The target is 2-amino-4-hydroxy-6-hydroxymethyldihydropteridine pyrophosphokinase from Bacteroidales.

Target sequence: MAKVYLSLGSNLGDRENYLACARDFIKSRIGSIVKESSVYESEPWGFEAESNFLNQVLKVETSLSPAAIMLEISYIESKLGRERTGKGYSSRTIDIDVLFYDHLILYTPELIVPHKQLHKRNFIIEPLKEIAPDFIHPLFSITVTEIAVTCHDESKVWRYEPVNA

Starting binder: MSKKEKKEIRLEYLRALIEDVDGLNNFVIRLFKILDELEKIAKEDPDNSEEAKKKLKEVKEELDFFINARDKKRKKLKKQRKKLLKLLKQ

This is the structural model for those sequences.
Amino acid sequence: MAKVYLSLGSNLGDRENYLACARDFIKSRIGSIVKESSVYESEPWGFEAESNFLNQVLKVETSLSPAAIMLEISYIESKLGRERTGKGYSSRTIDIDVLFYDHLILYTPELIVPHKQLHKRNFIIEPLKEIAPDFIHPLFSITVTEIAVTCHDESKVWRYEPVNA
Amino acid sequence: MSKKEKKEIRLEYLRALIEDVDGLNNFVIRLFKILDELEKIAKEDPDNSEEAKKKLKEVKEELDFFINARDKKRKKLKKQRKKLLKLLKQ
């Protein structure tokens, strides 16, 4: 069984529901979710969006190869991305990225791990640090916590607190 | 040396480490993209020597760029590592 870290993101429609549906698809098609971060919120940078981003990182145990995971991710994104009706201005519901596959270093057309942008984005680092602060990045040979202190991203990221009673 | 100064020196070292390794990783990614393009050319038109020559020139140019940039980054990293080691001996 491989340990995989996945990053989920949504900024269109019912974002909480898209994250929940993505977790359900991951459980049924990819593997068991052994850890979930809190959901984090951030403002979109460099463009207008319907709403702020919600992001979450999952630790998943899977028997799938890296290539098989990418096929399943494409399937899940297609299923959740097709809920818009009519001609909209953009189709954004869910993005699923692979951050790590064990401690492998891969350079394939389908997948590059560790994720190229991981160490540059607070919306990835903060949820990842919550559930894997001591995980050692296989290229940098330092922990996620150490990566977090080096990050130059000035984007604000905070824990998402849904309004409920 | 103060606690703040030691923390700042460690941060500088970690950032230099990340920059050096990230630069190497980006170089490797660029090489794989070129190799992938050459593989496609070979499959689609194995007699297209001019396109293959162009891609080989691109690989040589990327190697030259990487070597020059790496030397500069390695000198920076070596200086910062020496600074950290001096700090840790106090």
């Amino acid at each position: 069984m491989a340990k995989v870290y996945l990053s989920l993101g949504s900024n269109l429609g019912d974002r909480e529901n898209y994250l929940a549906c993505a977790r359900d698809f991951i459980k049924s098609r990819i593997g068991s979710i052994v850890k979930e971060s809190s959901v984090y919120e951030s403002e979109p940078w460099g463009f207008e969006a319907e709403s702020n981003f919600l992001n979450q990182v999952l630790k998943v145990e899977t028997s799938l190869s890296p290539a098989a995971i990418m096929l399943e991710i494409s399937y899940i994104e297609s299923k959740l991305g097709r809920e818009r009706t009519g001609k909209g201005y953009s189709s954004r519901t869910i993005d699923i990225d692979v951050l790590f596959y064990d401690h492998l270093i891969l350079y394939t057309p389908e997948l590059i791990v560790p994720h190229k942008q991981l160490h540059k984005r607070n919306f990835i680092i903060e949820p990842l640090k919550e559930i894997a602060p001591d995980f050692i990045h296989p290229l940098f040979s330092i922990t996620v916590t150490e990566i977090a202190v080096t990050c130059h991203d000035e984007s604000k990221v905070w824990r998402y607190e849904p309004v409920n009673a | 040396m103060s606690k703040k100064e030691k923390k700042e020196i460690r941060l500088e070292y970690l950032r230099a480490l990340i920059e050096d390794v990230d630069g190497l990783n980006n170089f490797v990614i660029r090489l794989f993209k070129i190799l992938d393009e050459l593989e496609k050319i070979a499959k689609e038109d194995p007699d297209n020597s001019e396109e293959a020559k162009k891609k080989l020139k691109e690989v040589k140019e990327e190697l030259d760029f990487f070597i020059n940039a790496r030397d500069k980054k390695r000198k920076k990293l070596k200086k910062q590592r020496k600074k950290l080691l001096k700090l840790l001996k106090q």

All structures and binding outcomes here are computed predictions, not measurements.

The first trial makes Arg10Leu and Leu11Ile in the binder's first helix, and the variant is predicted to perform far worse than the template, the best design so far. In the template, Arg10 forms a salt bridge with target Glu146, and Leu11 rests against target Val149 and Thr150. Leucine cannot form that bridge, but the variant has no reliable pose, and either substitution could be responsible.

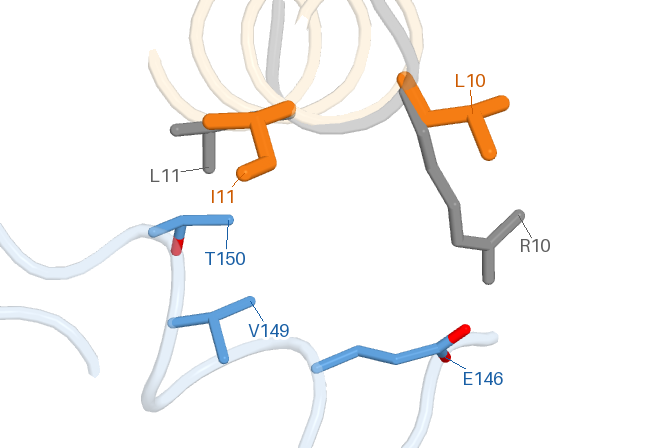
Arg10Leu and Leu11Ile are overlaid on the template's pose near Glu146, Val149 and Thr150, with old side chains gray, new ones orange and target residues blue. Here and below, any dashes link polar atoms that lie close in one sampled model; the text counts only contacts that most of the models share.

With Asn25His and Asn26His, predicted binding is weaker than the template's. Asn25 hydrogen-bonds to target Tyr107 and lies against it and Leu139, while Asn26 only grazes target Lys116. Bulkier rings may fit poorly here, though the variant's placement is too uncertain to tell.

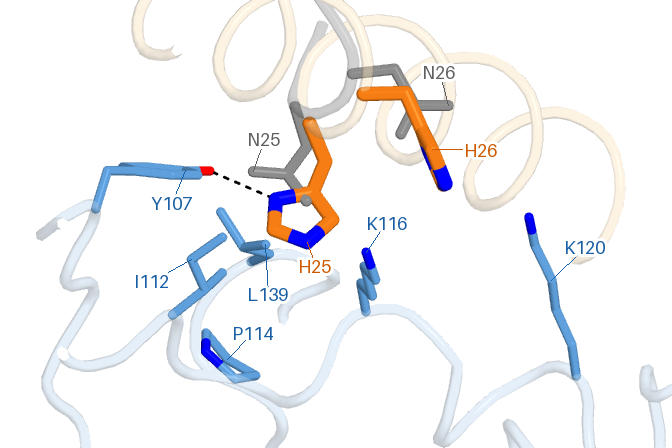
Asn25His and Asn26His are shown with target Tyr107, Lys116 and Leu139.

Introducing Arg15Ile and Val21Ile is expected to lower binding sharply. Arg15 hydrogen-bonds to the backbone of target Thr150 and lies along Thr150 and His152, while Val21 nestles against target Leu139 and Phe140. Isoleucine removes a hydrogen-bond donor at one site and adds bulk at the other. No convincing pose emerges, and the effects cannot be separated.

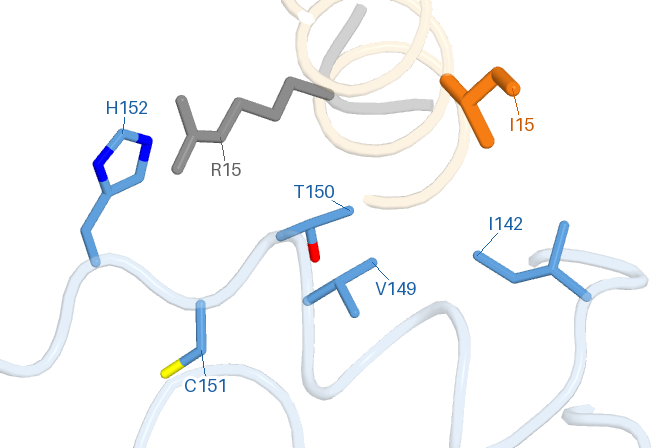
Arg15Ile is overlaid on the template's pose near target Thr150 and His152.

After Asp22Leu, the modelled interface is far less stable. Asp22 pairs with target Lys120, and the variant has no dependable pose. Leucine probably leaves that positive charge without a partner.

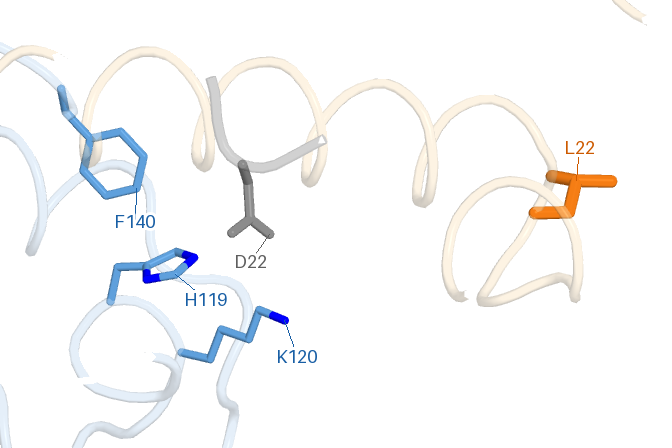
Asp22Leu is overlaid on the template's pose near target His119, Lys120 and Phe140.

The variant carrying Leu11Phe and Asn25His is predicted to perform far worse than the template. Larger rings replace both the leucine beside target Val149 and the asparagine bonded to target Tyr107. Crowding is plausible at either site, but the new contacts cannot be established.

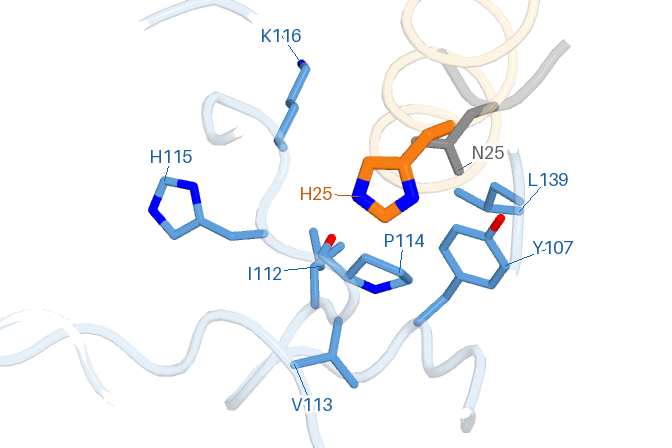
Asn25His is overlaid on the template's pose near target Tyr107, Lys116 and Leu139.

Leu14Phe gives much weaker predicted binding than the template. Leu14 fits among target Ile142, Glu146 and Thr150, and the variant finds no trustworthy pose. The space may be too tight for an aromatic ring.

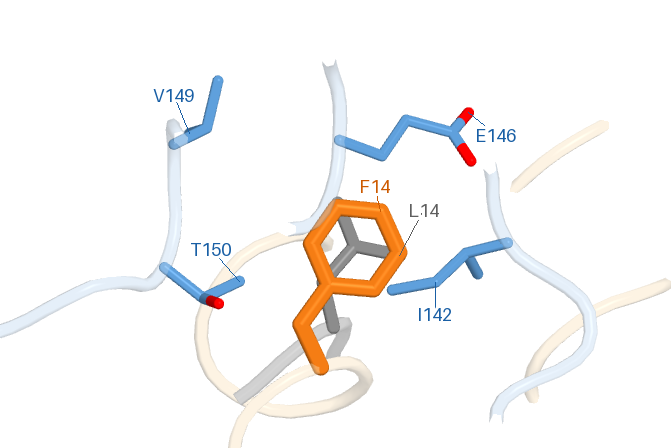
Leu14Phe is shown with target Ile142, Glu146, Val149 and Thr150.

Introducing Leu85His in the second helix is expected to raise binding greatly, and this variant becomes the template. Neither residue holds a steady contact with the target, so local contacts do not explain the gain. Elsewhere, binder Arg15 adds a hydrogen bond to the backbone of target Val149, Asp22 meets target Phe140, and Arg70 meets target Leu139. Binder Arg10 loses its salt bridge, and Leu11 and Leu14 lose some packing. The helices may be settling differently against the target.

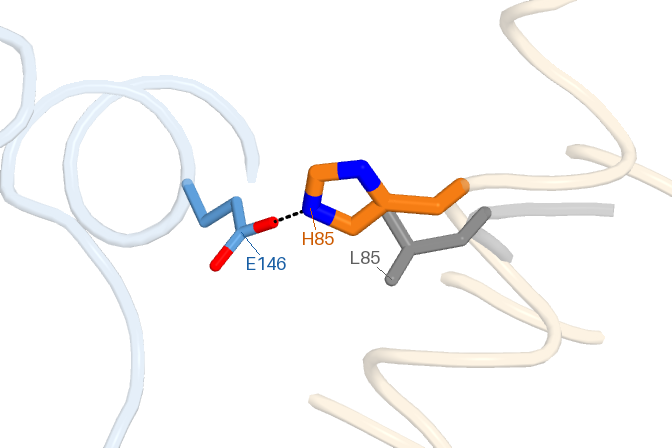
Leu85His is shown near target Glu146, with the old binder overlaid on the new pose.

After Asp36Tyr, the modelled interface is more stable, and the substitution is kept. Asp36 hardly reaches target Pro109, whereas tyrosine lies against it. An aromatic face probably suits the nonpolar proline ring better than a short, charged side chain does.

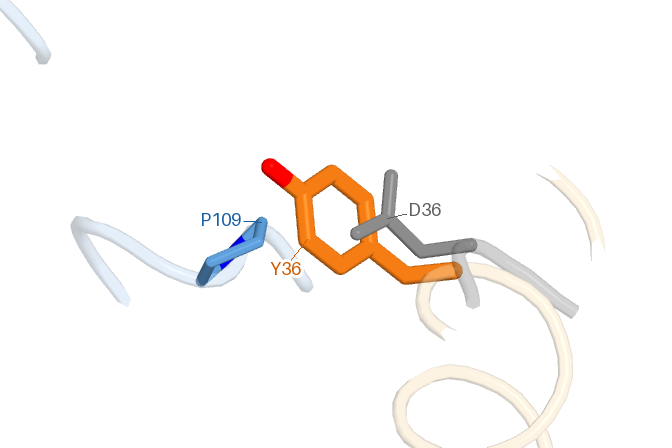
Asp36Tyr is shown with target Pro109.

The variant with Arg15Asp and Leu88Glu is predicted to perform far worse than the template. Asp15 still touches target His152 but loses arginine's hydrogen bonds to the backbone of target Val149 and Thr150. Neither residue at binder position 88 makes a steady contact. Binder Arg70 and Arg74 also lose contacts, to target Tyr107, Pro138 and Leu139.

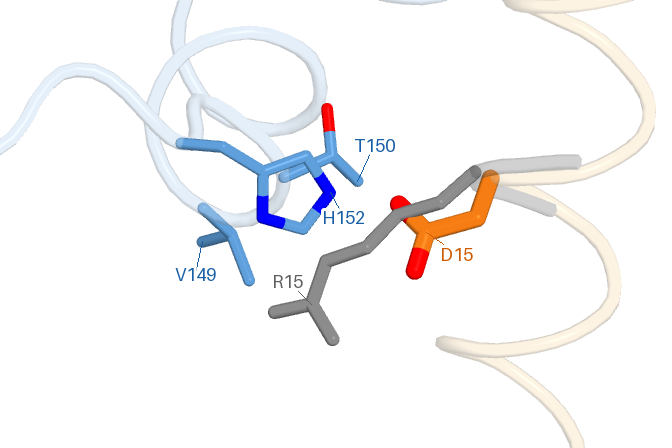
Arg15Asp is shown with target Val149, Thr150 and His152.

Arg15Asp alone also gives much weaker predicted binding than the template, with no reliable pose. It is therefore damaging even without Leu88Glu. The target's backbone carbonyls at Val149 and Thr150 presumably need a hydrogen-bond donor, which a charged aspartate cannot supply.

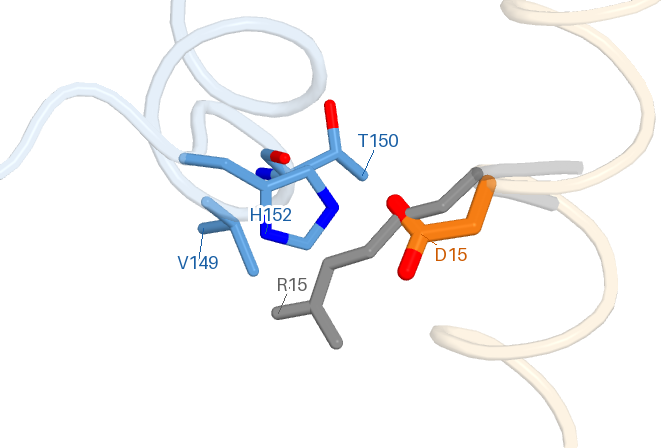
The lone Arg15Asp substitution is shown with target Val149, Thr150 and His152.

Introducing Arg15Asn and Val21Ile is expected to lower binding steeply. Asparagine can donate hydrogen bonds but may be too short to reach the target backbone as arginine does. The variant cannot be placed with confidence, and the part played by Ile21 near target Leu139 and Phe140 remains unknown.

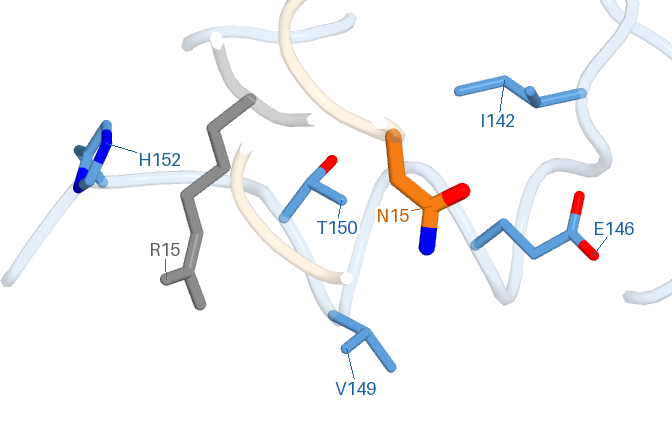
Arg15Asn is overlaid on the template's pose near target Val149, Thr150 and His152.

After Asp22Glu and Asn25Leu, the modelled interface is far less stable. In this template, Asp22 hydrogen-bonds to target His119, pairs with Lys120 and touches Phe140. Glutamate keeps the charge but may overreach, while leucine cannot reproduce Asn25's hydrogen bond to target Tyr107. Either could explain the lack of a settled pose.

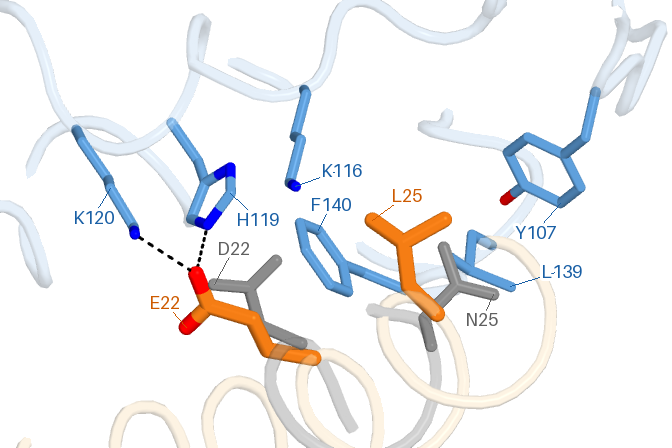
Asp22Glu and Asn25Leu are shown with target Tyr107, His119, Lys120 and Leu139.

The His85Arg variant is predicted to perform far worse than the template. His85 only brushes target Glu146, and arginine makes no lasting contact despite its positive charge. Binder Arg15 loses its bond to target Val149, and Arg70 leaves target Tyr107 and Leu139, while the Arg10 salt bridge returns. This partly reverses the changes seen with Leu85His, suggesting that histidine acts indirectly.

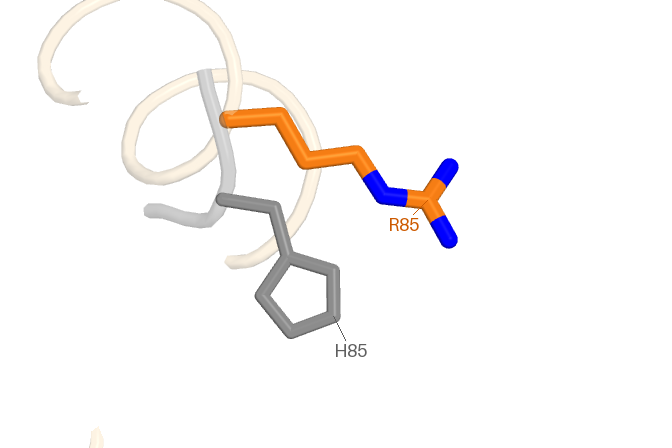
His85Arg is shown with the old binder overlaid on the new pose and no target residue near enough to draw.

With Leu14Ile and Phe32Tyr, predicted binding is tighter than the template's, and both are carried forward. Ile14 makes less contact with target Thr150 than leucine does, and Tyr32 rests on target Tyr107 just as phenylalanine does. Binder Lys33 moves near the like-charged target Lys116, and Leu77 loses touch with target Ile142. These contacts do not explain the gain, and neither substitution can be credited alone.

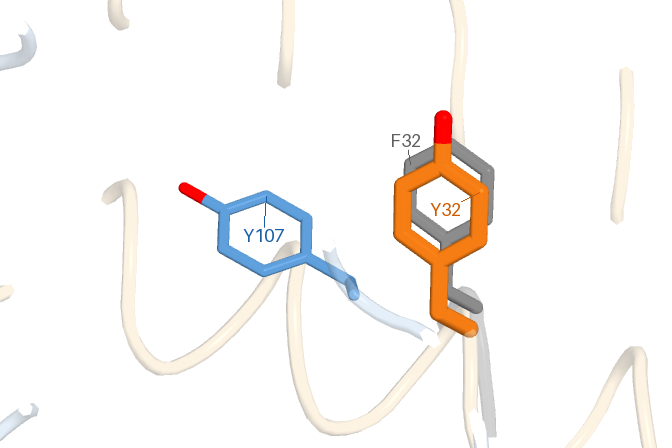
Phe32Tyr is shown with target Tyr107.

Introducing Arg15Gln is expected to lower binding sharply. Glutamine keeps none of arginine's steady contacts with target Val149, Thr150 and His152. The binder shifts, losing Asp22's packing against target His119 and Arg81's salt bridge to target Glu146. Even a fairly long neutral donor seems insufficient, so arginine's reach and charge may both matter.

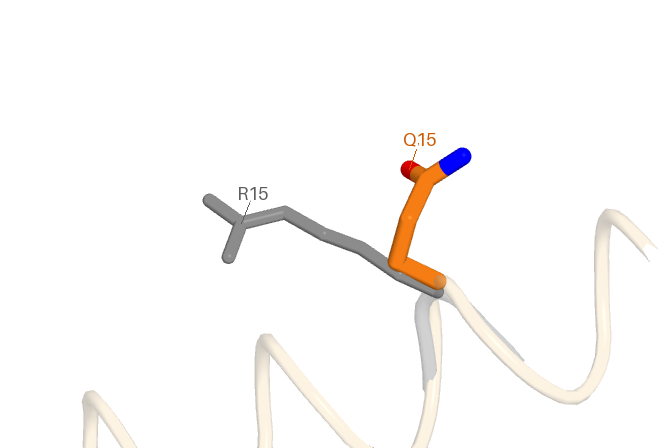
Arg15Gln is shown with the old binder overlaid on the new pose and no target residue near enough to draw.

After Tyr36Leu, the modelled interface is less stable. Leucine still touches target Pro109, so contact alone seems not to be enough, and tyrosine's flat ring may cover the proline better. Elsewhere, binder Arg70 loses target Leu139, although Arg81 gains a hydrogen bond to the backbone of target Ser141 and Lys33 moves away from target Lys116.

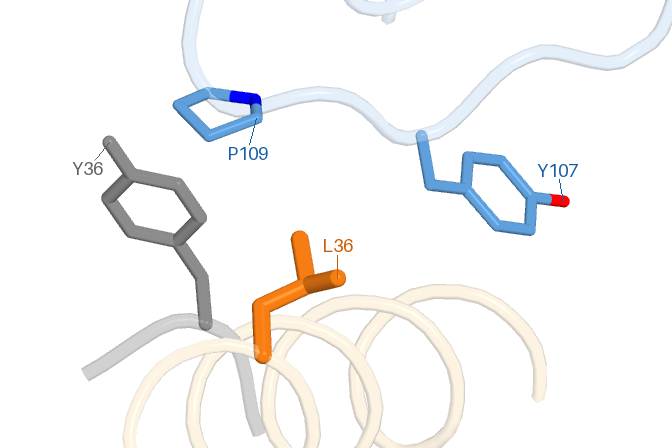
Tyr36Leu is shown with target Tyr107 and Pro109.

The Val28Ile variant is predicted to perform on par with the template, which stays unchanged. Both side chains lean on target Tyr107. Binder Asn25 and Tyr36 gain packing on that tyrosine and Leu77 regains target Ile142, but Arg81 loses its salt bridge to target Glu146. The gains and the loss may roughly cancel.

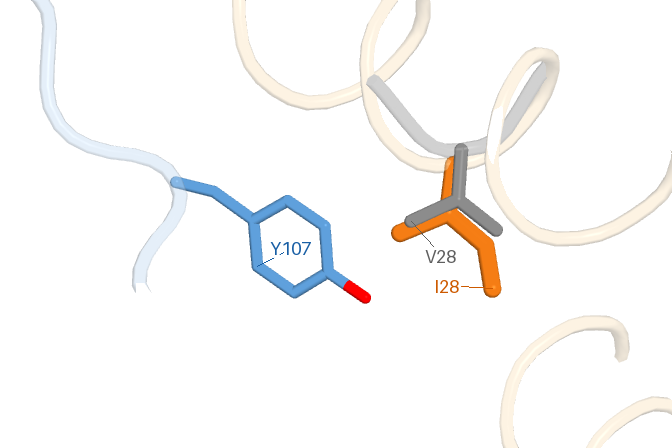
Val28Ile is shown with target Tyr107.

The best design overall carries Leu14Ile, Phe32Tyr, Asp36Tyr and Leu85His. It has a confidently modelled interface and is predicted to bind far better than the starting binder.

Final binder: MSKKEKKEIRLEYIRALIEDVDGLNNFVIRLYKILYELEKIAKEDPDNSEEAKKKLKEVKEELDFFINARDKKRKKLKKQRKKLHKLLKQ

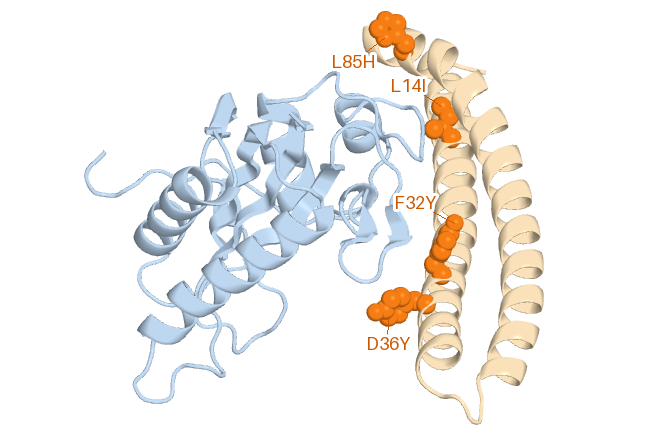
The final complex shows the target in pale blue and the binder in pale orange, with side chains that differ from the start as orange spheres.

Against this target, the predictions favor a first helix that combines polar anchors with nonpolar packing. Binder Arg15 bonds to the backbone of target Val149 and Thr150, and Asp22 engages target His119 and Lys120. Binder Asn25 bonds to target Tyr107, though it is never changed alone. Between the anchors, binder Ile18 and Val21 cover the greasy patch around target Phe140. Farther along, binder Val28, Ile29 and Tyr32 surround target Tyr107, with isoleucine also tolerated at 28. Tyrosine at 36 suits target Pro109 better than aspartate or leucine.

On the second helix, the predictions favor histidine at 85 over leucine or arginine, although it makes little direct contact. The best model also has binder Arg70 and Arg74 bonding to target Tyr107 and the Pro138–Leu139 backbone, and Arg81 pairing with target Glu146, none of them tested by substitution. The clearest things to avoid are replacing Arg15, putting a nonpolar residue in place of Asp22, and placing a bulky ring at binder position 14.